# Reading the interface between a helical minibinder and ClpS

The target is ClpS, the Clp protease adaptor, from Planctomycetia: MSTRPPFRRSTNRLNRFGGRPTSSLGRSAPRYKVILHRAHDKDLPFVVRTLRRLTHFADAEATFRMWDAYHNGRTLVLVTHLERAELYVEQFGEHGLAASVEPA

The starting binder has 69 residues: MTIKEKIEIAEKIRDKLNEKWDEIKKELKNPKISEKKRKIYEKLFEIVDDALSKIERLLRILYALLANQ

Folding the sequences together gives this model.
Amino acid sequence: MSTRPPFRRSTNRLNRFGGRPTSSLGRSAPRYKVILHRAHDKDLPFVVRTLRRLTHFADAEATFRMWDAYHNGRTLVLVTHLERAELYVEQFGEHGLAASVEPA
Amino acid sequence: MTIKEKIEIAEKIRDKLNEKWDEIKKELKNPKISEKKRKIYEKLFEIVDDALSKIERLLRILYALLANQ
């Protein structure tokens, strides 16, 4: 059931090869954007509260993200790896907010 | 310390946090996990998830600073 992390099988990462200690390889780069879309059916404080709950943003950042989505139709919430980005989209959906994942 | 050096350190931290996030999530999906282990991993998951959010925010700032050099 609990198996060795797949990461060990990907021993090609710089930490496993002593010859590549300094590389900022694309392996380390964030891969996906989480995009929150404007919500027409929720009041603005609800969007702020949901952002704070799910992202741990301070109030100022959550408010800016809400305002950005409201005015521009969409806002970049964060960039992360795929599984985490998908979980954020799922969690936003559980709160009635539309979100999506895009390649970074 | 240069902006590039800060980015390299932060990216290594993020990579390790991503790995831990995935490992903890996999363990929490295990139906055979004991209740004691589940409670511990749920707490660790929140700590790691919060740390990821902070390191990702730091990286966004550092990338913006580098782009302005």
């Amino acid at each position: 059931m609990s198996t060795r992390p797949p990461f060990r099988r990907s021993t090609n990462r710089l930490n496993r090869f002593g010859g590549r200690p300094t590389s900022s390889l694309g392996r380390s780069a964030p891969r996906y954007k989480v995009i929150l879309h404007r919500a027409h059916d929720k009041d603005l404080p609800f969007v702020v509260r949901t952002l704070r709950r799910l992202t741990h943003f301070a109030d100022a950042e959550a408010t800016f993200r809400m305002w950005d989505a409201y005015h521009n139709g969409r806002t970049l919430v964060l960039v992360t790896h795929l599984e985490r980005a998908e979980l954020y989209v799922e969690q936003f959906g559980e709160h009635g907010l539309a979100a999506s994942v895009e390649p970074a | 310390m240069t902006i590039k050096e800060k980015i390299e350190i932060a990216e290594k931290i993020r990579d390790k946090l991503n790995e831990k996030w995935d490992e903890i999530k996999k363990e929490l999906k295990n139906p055979k996990i004991s209740e004691k282990k589940r409670k511990i991993y749920e707490k660790l998951f929140e700590i790691v998830d919060d740390a990821l959010s902070k390191i990702e925010r730091l990286l966004r700032i550092l990338y913006a600073l580098l782009a302005n050099q």

Two binder helices meet the site. From helix 1, N18 and D22 hydrogen-bond to the target's loop residue H81, W21 lies against target H81, E83, R84 and L87, and K29 pairs with target E83. From helix 2, D49, L52 and S53 gather around target R84, E56 rests on the target strand at T80, and R57 forms a salt bridge with target E61.

All structures and outcomes here are computed, not measured, so real binding may differ. Each round is compared with the baseline, the best design up to that point, and its swaps carry forward only if they improve on it.

## Around target T80, H81 and R84

What happens when the starting binder takes E27->T + E56->M?

Prediction: It is expected to bind far more weakly. Binder E27 has no lasting contact with the target, whereas E56 lies against target T80. Methionine keeps a long side chain there but gives up the charge. The variant cannot be placed reliably on ClpS, so the old contacts are our only clue, and they cast suspicion on position 56.

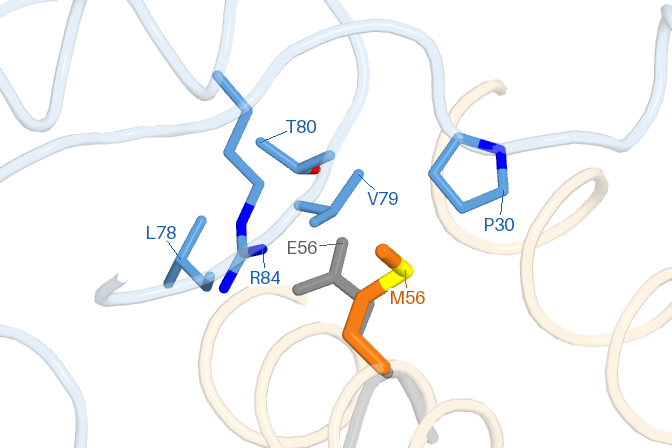
Binder swap E56->M near target V79, T80 and R84, with the old side chain gray, the new one orange and target residues blue. In every panel, a dashed line is a polar contact in that particular model; only those that persist from model to model count as bonds in the text.

How does R14->V + W21->Y compare with the start?

Prediction: The calculation strongly disfavors it. Binder R14 only grazes target S28, but W21 spreads across target H81, E83, R84 and L87. No dependable arrangement emerges after the swaps. Tyrosine is still aromatic, yet its smaller ring may fail to cover that surface, although the effect of V14 cannot be separated out.

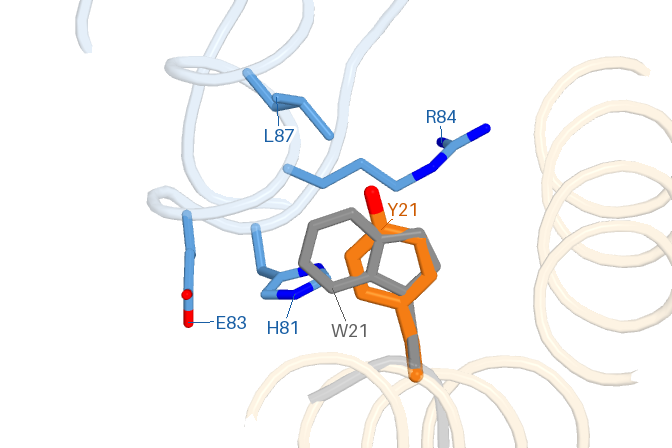
Binder swap W21->Y among target H81, E83, R84 and L87.

Suppose two glutamates become amides, E27->Q + E56->Q. What follows?

Prediction: Predicted binding is reduced, and the binder's placement becomes uncertain. Glutamine nearly preserves the shape that binder E56 presents to target T80, while position 27 has no stable contact to lose. The missing negative charge at one or both positions is therefore a plausible cause.

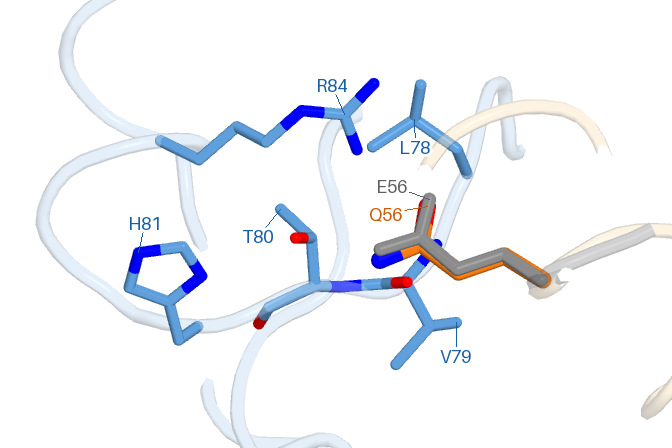
Binder swap E56->Q beside target V79, T80 and H81.

What would you expect from E27->L + S53->T?

Prediction: This design is predicted to bind much more tightly, and it becomes the baseline. Binder T53 keeps serine's hydrogen bond to target R84 and adds a methyl group that may steady it. L27, like the glutamate it replaces, makes no lasting contact. The binder also shifts, bringing its K25 against target L87. These modest changes do not fully explain the gain, and neither swap can claim it alone.

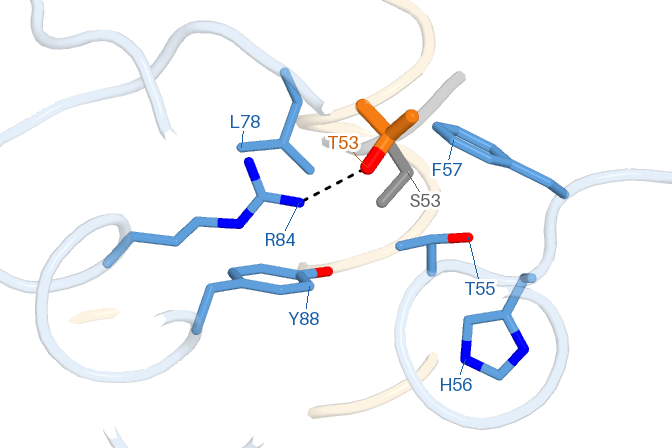
Binder swap S53->T with target H56, F57, R84 and Y88.

With L27 and T53 in place, what does N18->D + D22->Y do?

Prediction: Predicted binding is greatly improved, and both swaps join the baseline. Binder D18 retains asparagine's hydrogen bond and packing with target H81 and adds a salt bridge to target R31. At binder position 22, aspartate hydrogen-bonds to H81 but sits near the like charge of target E83. Tyrosine trades that bond for packing against target R20, P21, H81 and E83.

The binder moves, and its K25 leaves target L87. Gaining an attraction and removing a repulsion could both help, in shares we cannot tell.

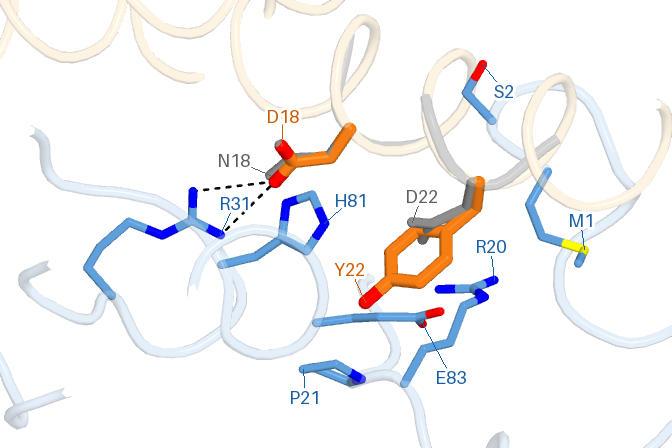
Binder swaps N18->D + D22->Y near target R20, P21, R31, H81 and E83.

## The face toward target R31 and R84, and its margins

On this baseline, how does E23->L + E56->M fare?

Prediction: It underperforms badly in silico, with no reliable bound structure. Binder E23 has no regular partner on the target, but E56 by now forms a salt bridge with target R31 and leans on V79. Methionine could supply packing but cannot pair with arginine, which may account for the loss.

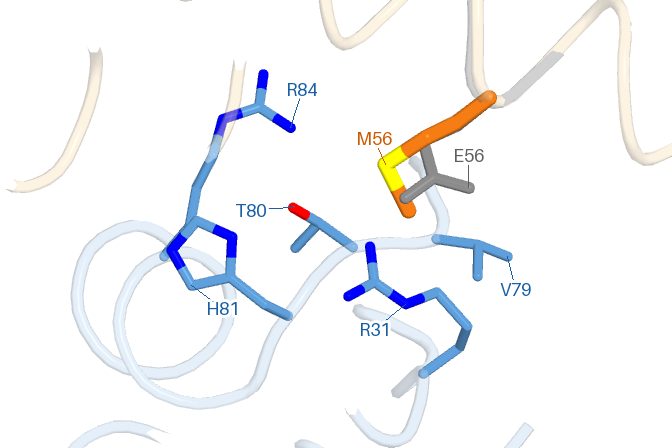
Binder swap E56->M beside target R31, V79 and T80.

Does L17->H + E23->R make a difference?

Prediction: Predicted binding is essentially unchanged, so the baseline stays. Neither binder position holds a contact with the target before or after. A shift brings binder F45 against target L87, without evident benefit. Even a charge reversal seems tolerable at this position outside the interface.

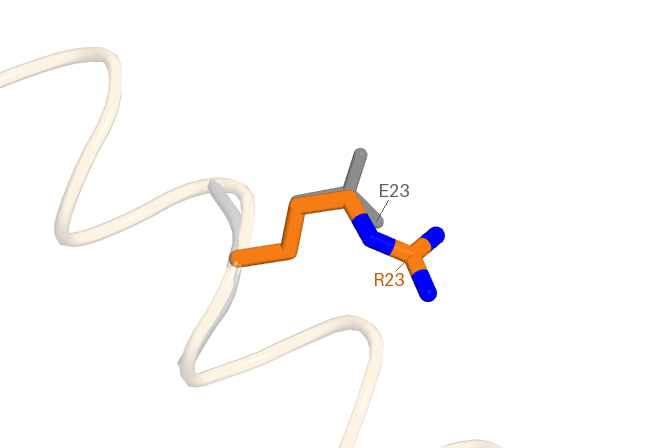
Binder swap E23->R, with no target residue near enough to be drawn.

What if two acids arrive together, as W21->E + T53->E?

Prediction: Modelled binding is far weaker, and the complex has no trustworthy geometry. Acids near target R84 might sound attractive. However, glutamate cannot reproduce the broad ring that binder W21 lays against target H81, E83, R84 and L87, and it may be too long to mimic the hydrogen bond from binder T53 to R84. Either swap could be costly.

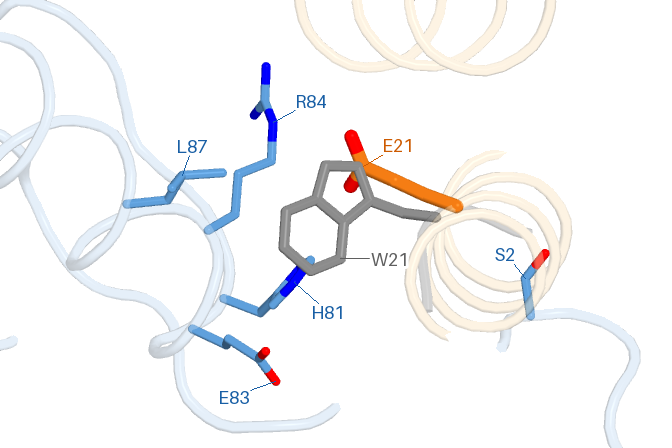
Binder swap W21->E facing target H81, E83, R84 and L87.

And how does the pairing D18->F + W21->E turn out?

Prediction: It too is heavily disfavored by the calculation, which finds no convincing placement. Phenylalanine can make neither binder D18's salt bridge to target R31 nor its hydrogen bond to target H81. The tryptophan is gone as well, and a ring at position 18 apparently cannot make up for it.

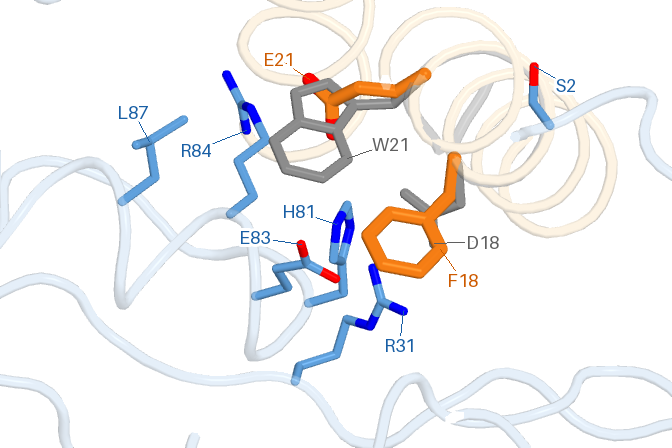
Binder swaps D18->F + W21->E near target R31, H81, E83 and R84.

Where does E19->D + Y22->I leave us?

Prediction: It performs about as well as the baseline in silico and is not carried forward. Binder position 19 has no persistent contact with either acid. I22 keeps the packing against target H81 but lacks tyrosine's contacts with target R20, P21 and E83, which suggests that those extra contacts contribute little.

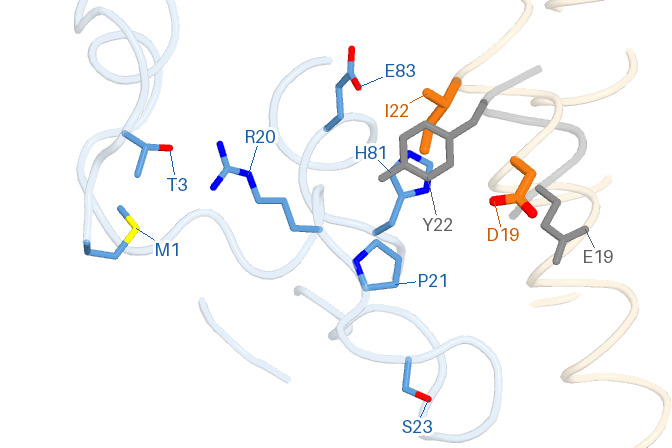
Binder swaps E19->D + Y22->I with target R20, P21, H81 and E83.

What do two glutamines, D18->Q + T53->Q, bring?

Prediction: The design is predicted to bind much more weakly. Binder Q18 still touches target H81 but loses the hydrogen bond to it, and the salt bridge to target R31 becomes a hydrogen bond. Binder Q53 leaves target R84 to lie against target H56 and F57, bonding to the backbone of H56.

As the binder shifts, its D15 pairs with target R31, its E56 moves from target V79 to T80, and its D49 loses packing with target Y88. The new contacts apparently do not replace what D18 and T53 provide together.

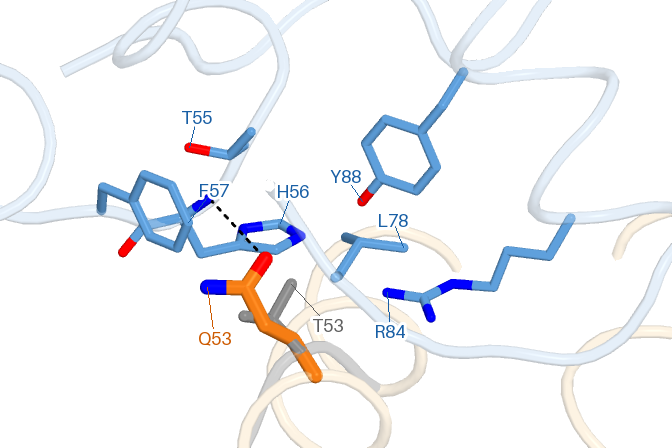
Binder swap T53->Q among target H56, F57, R84 and Y88.

## The flank of helix 1 and the strand at target V79

How does the binder respond to K16->N + E19->D?

Prediction: Computed binding is reduced. Neither position engages the target steadily in either form, yet the binder shifts and its D18 loses packing against target H81. Asparagine and aspartate favor helices less than lysine and glutamate do, so an indirect effect through helix 1 is possible.

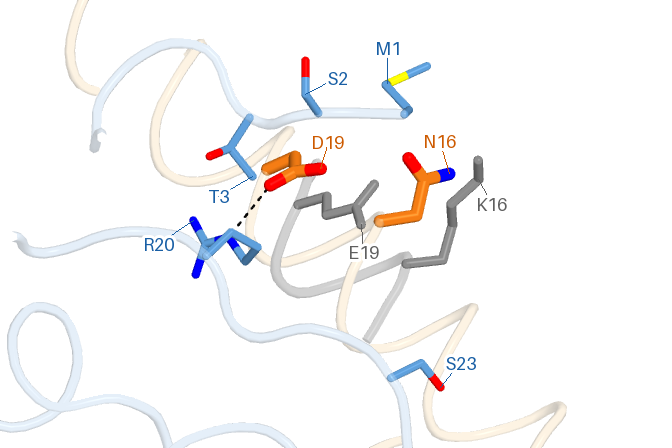
Binder swaps K16->N + E19->D near target M1, S2, T3, R20 and S23.

What about E19->D + Y22->K?

Prediction: The calculation has no clear preference, and the baseline stands. Binder D19 again finds no stable partner. K22 keeps only target H81 from tyrosine's packing partners and approaches the like charge of target R9, while binder R60 slips off target V79. Tyrosine, isoleucine and lysine all reach H81 without putting an acid beside target E83, which may be enough here.

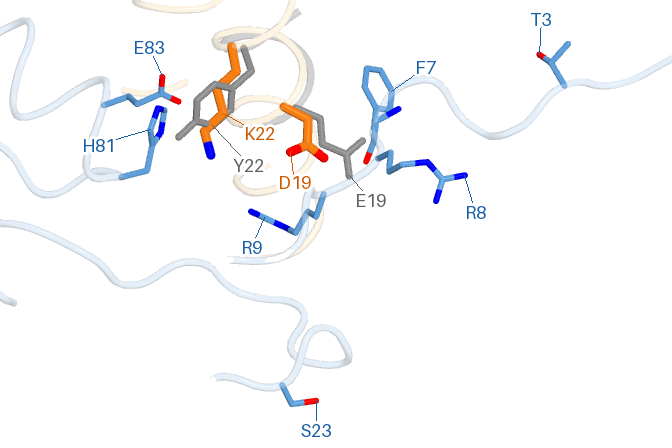
Binder swaps E19->D + Y22->K with target R9, H81 and E83.

Which way does K26->M + E56->N move things?

Prediction: Predicted binding falls sharply, leaving no well-defined complex. Binder K26 has no sustained target contact. Asparagine at 56 is neutral and shorter than glutamate, so it cannot keep the salt bridge to target R31 and may not reach V79. Every round that removes this glutamate does worse, whatever the accompanying swap, which argues that it matters.

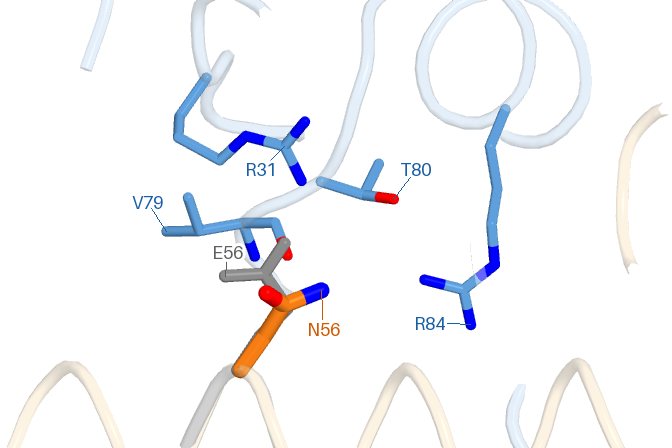
Binder swap E56->N beside target R31, V79 and T80.

What is the effect of Y22->K + R60->E?

Prediction: The variant underperforms in silico. Binder K22 again retains just target H81, and E60 loses arginine's contact with target V79. Since K22 is tolerated alongside D19, position 60 is the likelier cause. Yet that tolerated variant also loses the V79 contact, so the charge reversal may matter more than the packing.

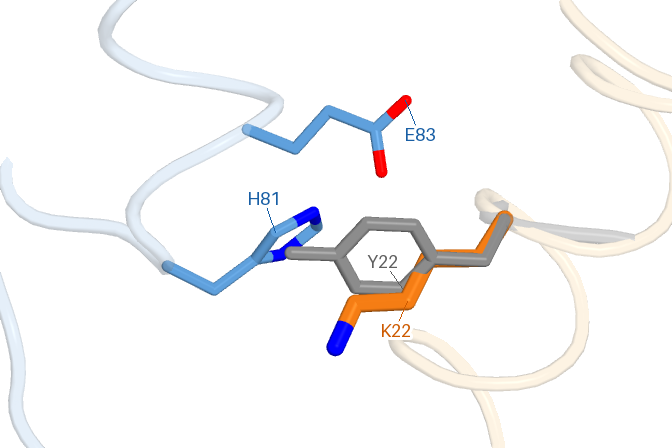
Binder swap Y22->K next to target H81 and E83.

How would you judge E11->H + R60->P?

Prediction: It is expected to bind more weakly. Binder H11 loses a glancing contact with target S28, P60 no longer reaches target V79, and binder D49 stops packing against target Y88 as the complex shifts. Proline lacks the backbone NH used in helical hydrogen bonds, so it may also disturb helix 2.

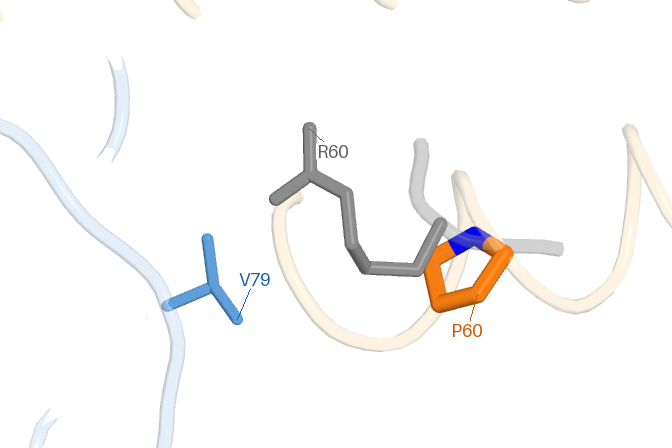
Binder swap R60->P beside target V79.

## The target helix at R84 and the loop at H56

What comes of W21->L + L52->R?

Prediction: Expected binding is greatly reduced, and the binder has no dependable position on the target. In the baseline, binder W21 and L52 both press against target R84. Leucine offers much less surface than tryptophan, and arginine at 52 would bring one positive charge beside another. Either could spoil this patch.

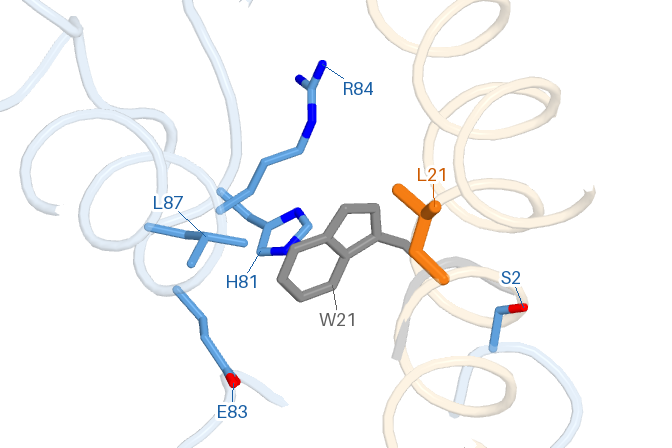
Binder swap W21->L among target H81, E83, R84 and L87.

What does helix 2 do with F45->Y + D50->I?

Prediction: This variant outperforms the baseline in silico and replaces it. Binder D50 only brushes target H56, whereas I50 settles against it, joined by binder E46. Y45 lightly touches target L87, where the baseline's phenylalanine has no regular contact. The accompanying shift costs binder W21 its contact with L87, and binder D49 its packing with target Y88. Nonpolar surface against the histidine ring plausibly helps, though the two swaps are not tested apart.

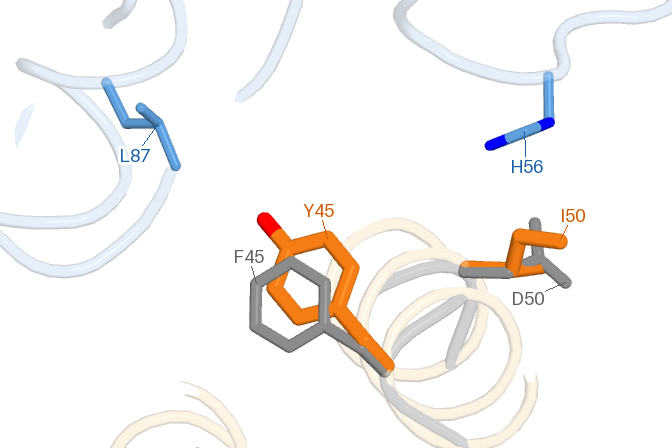
Binder swaps F45->Y + D50->I with target H56 and L87.

## The whole interface

The best design of the series carries N18->D + D22->Y + E27->L + F45->Y + D50->I + S53->T. Its interface is modelled with confidence, and it is predicted to bind far more tightly than the start.

Its sequence is: MTIKEKIEIAEKIRDKLDEKWYEIKKLLKNPKISEKKRKIYEKLYEIVDIALTKIERLLRILYALLANQ

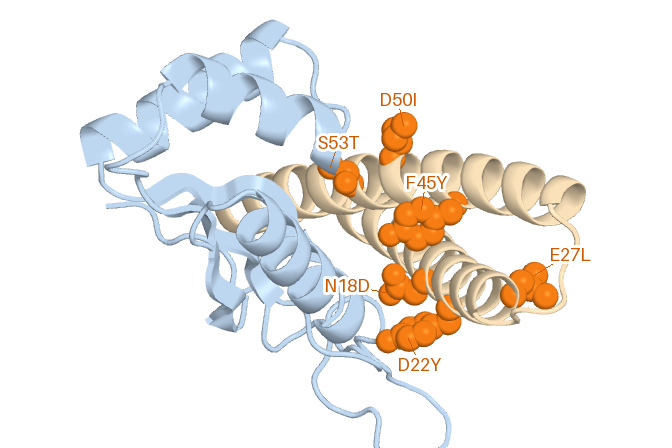
The whole final complex, with the target pale blue, the binder pale orange and side chains that differ from the start as orange spheres.

So what does ClpS want from a binder? Because the swaps come in pairs, each preference is an inference. At the center, the predictions favor a broad tryptophan at binder position 21, covering target H81, E83 and R84. Around R84 they favor an acid at binder 49, a leucine at 52 and a short hydroxyl-bearing side chain at 53. Acids at binder 18 and 56 both pair with target R31, and binder R57, never varied, pairs with target E61.

Toward the edges, the favored design has a non-acidic side chain at binder 22 against target H81, a nonpolar one at 50 against target H56, and arginine at 60 beside target V79. The predictions disfavor variants that shrink binder W21, neutralize D18 or E56, lengthen T53, put a positive charge at 52, or place glutamate or proline at 60.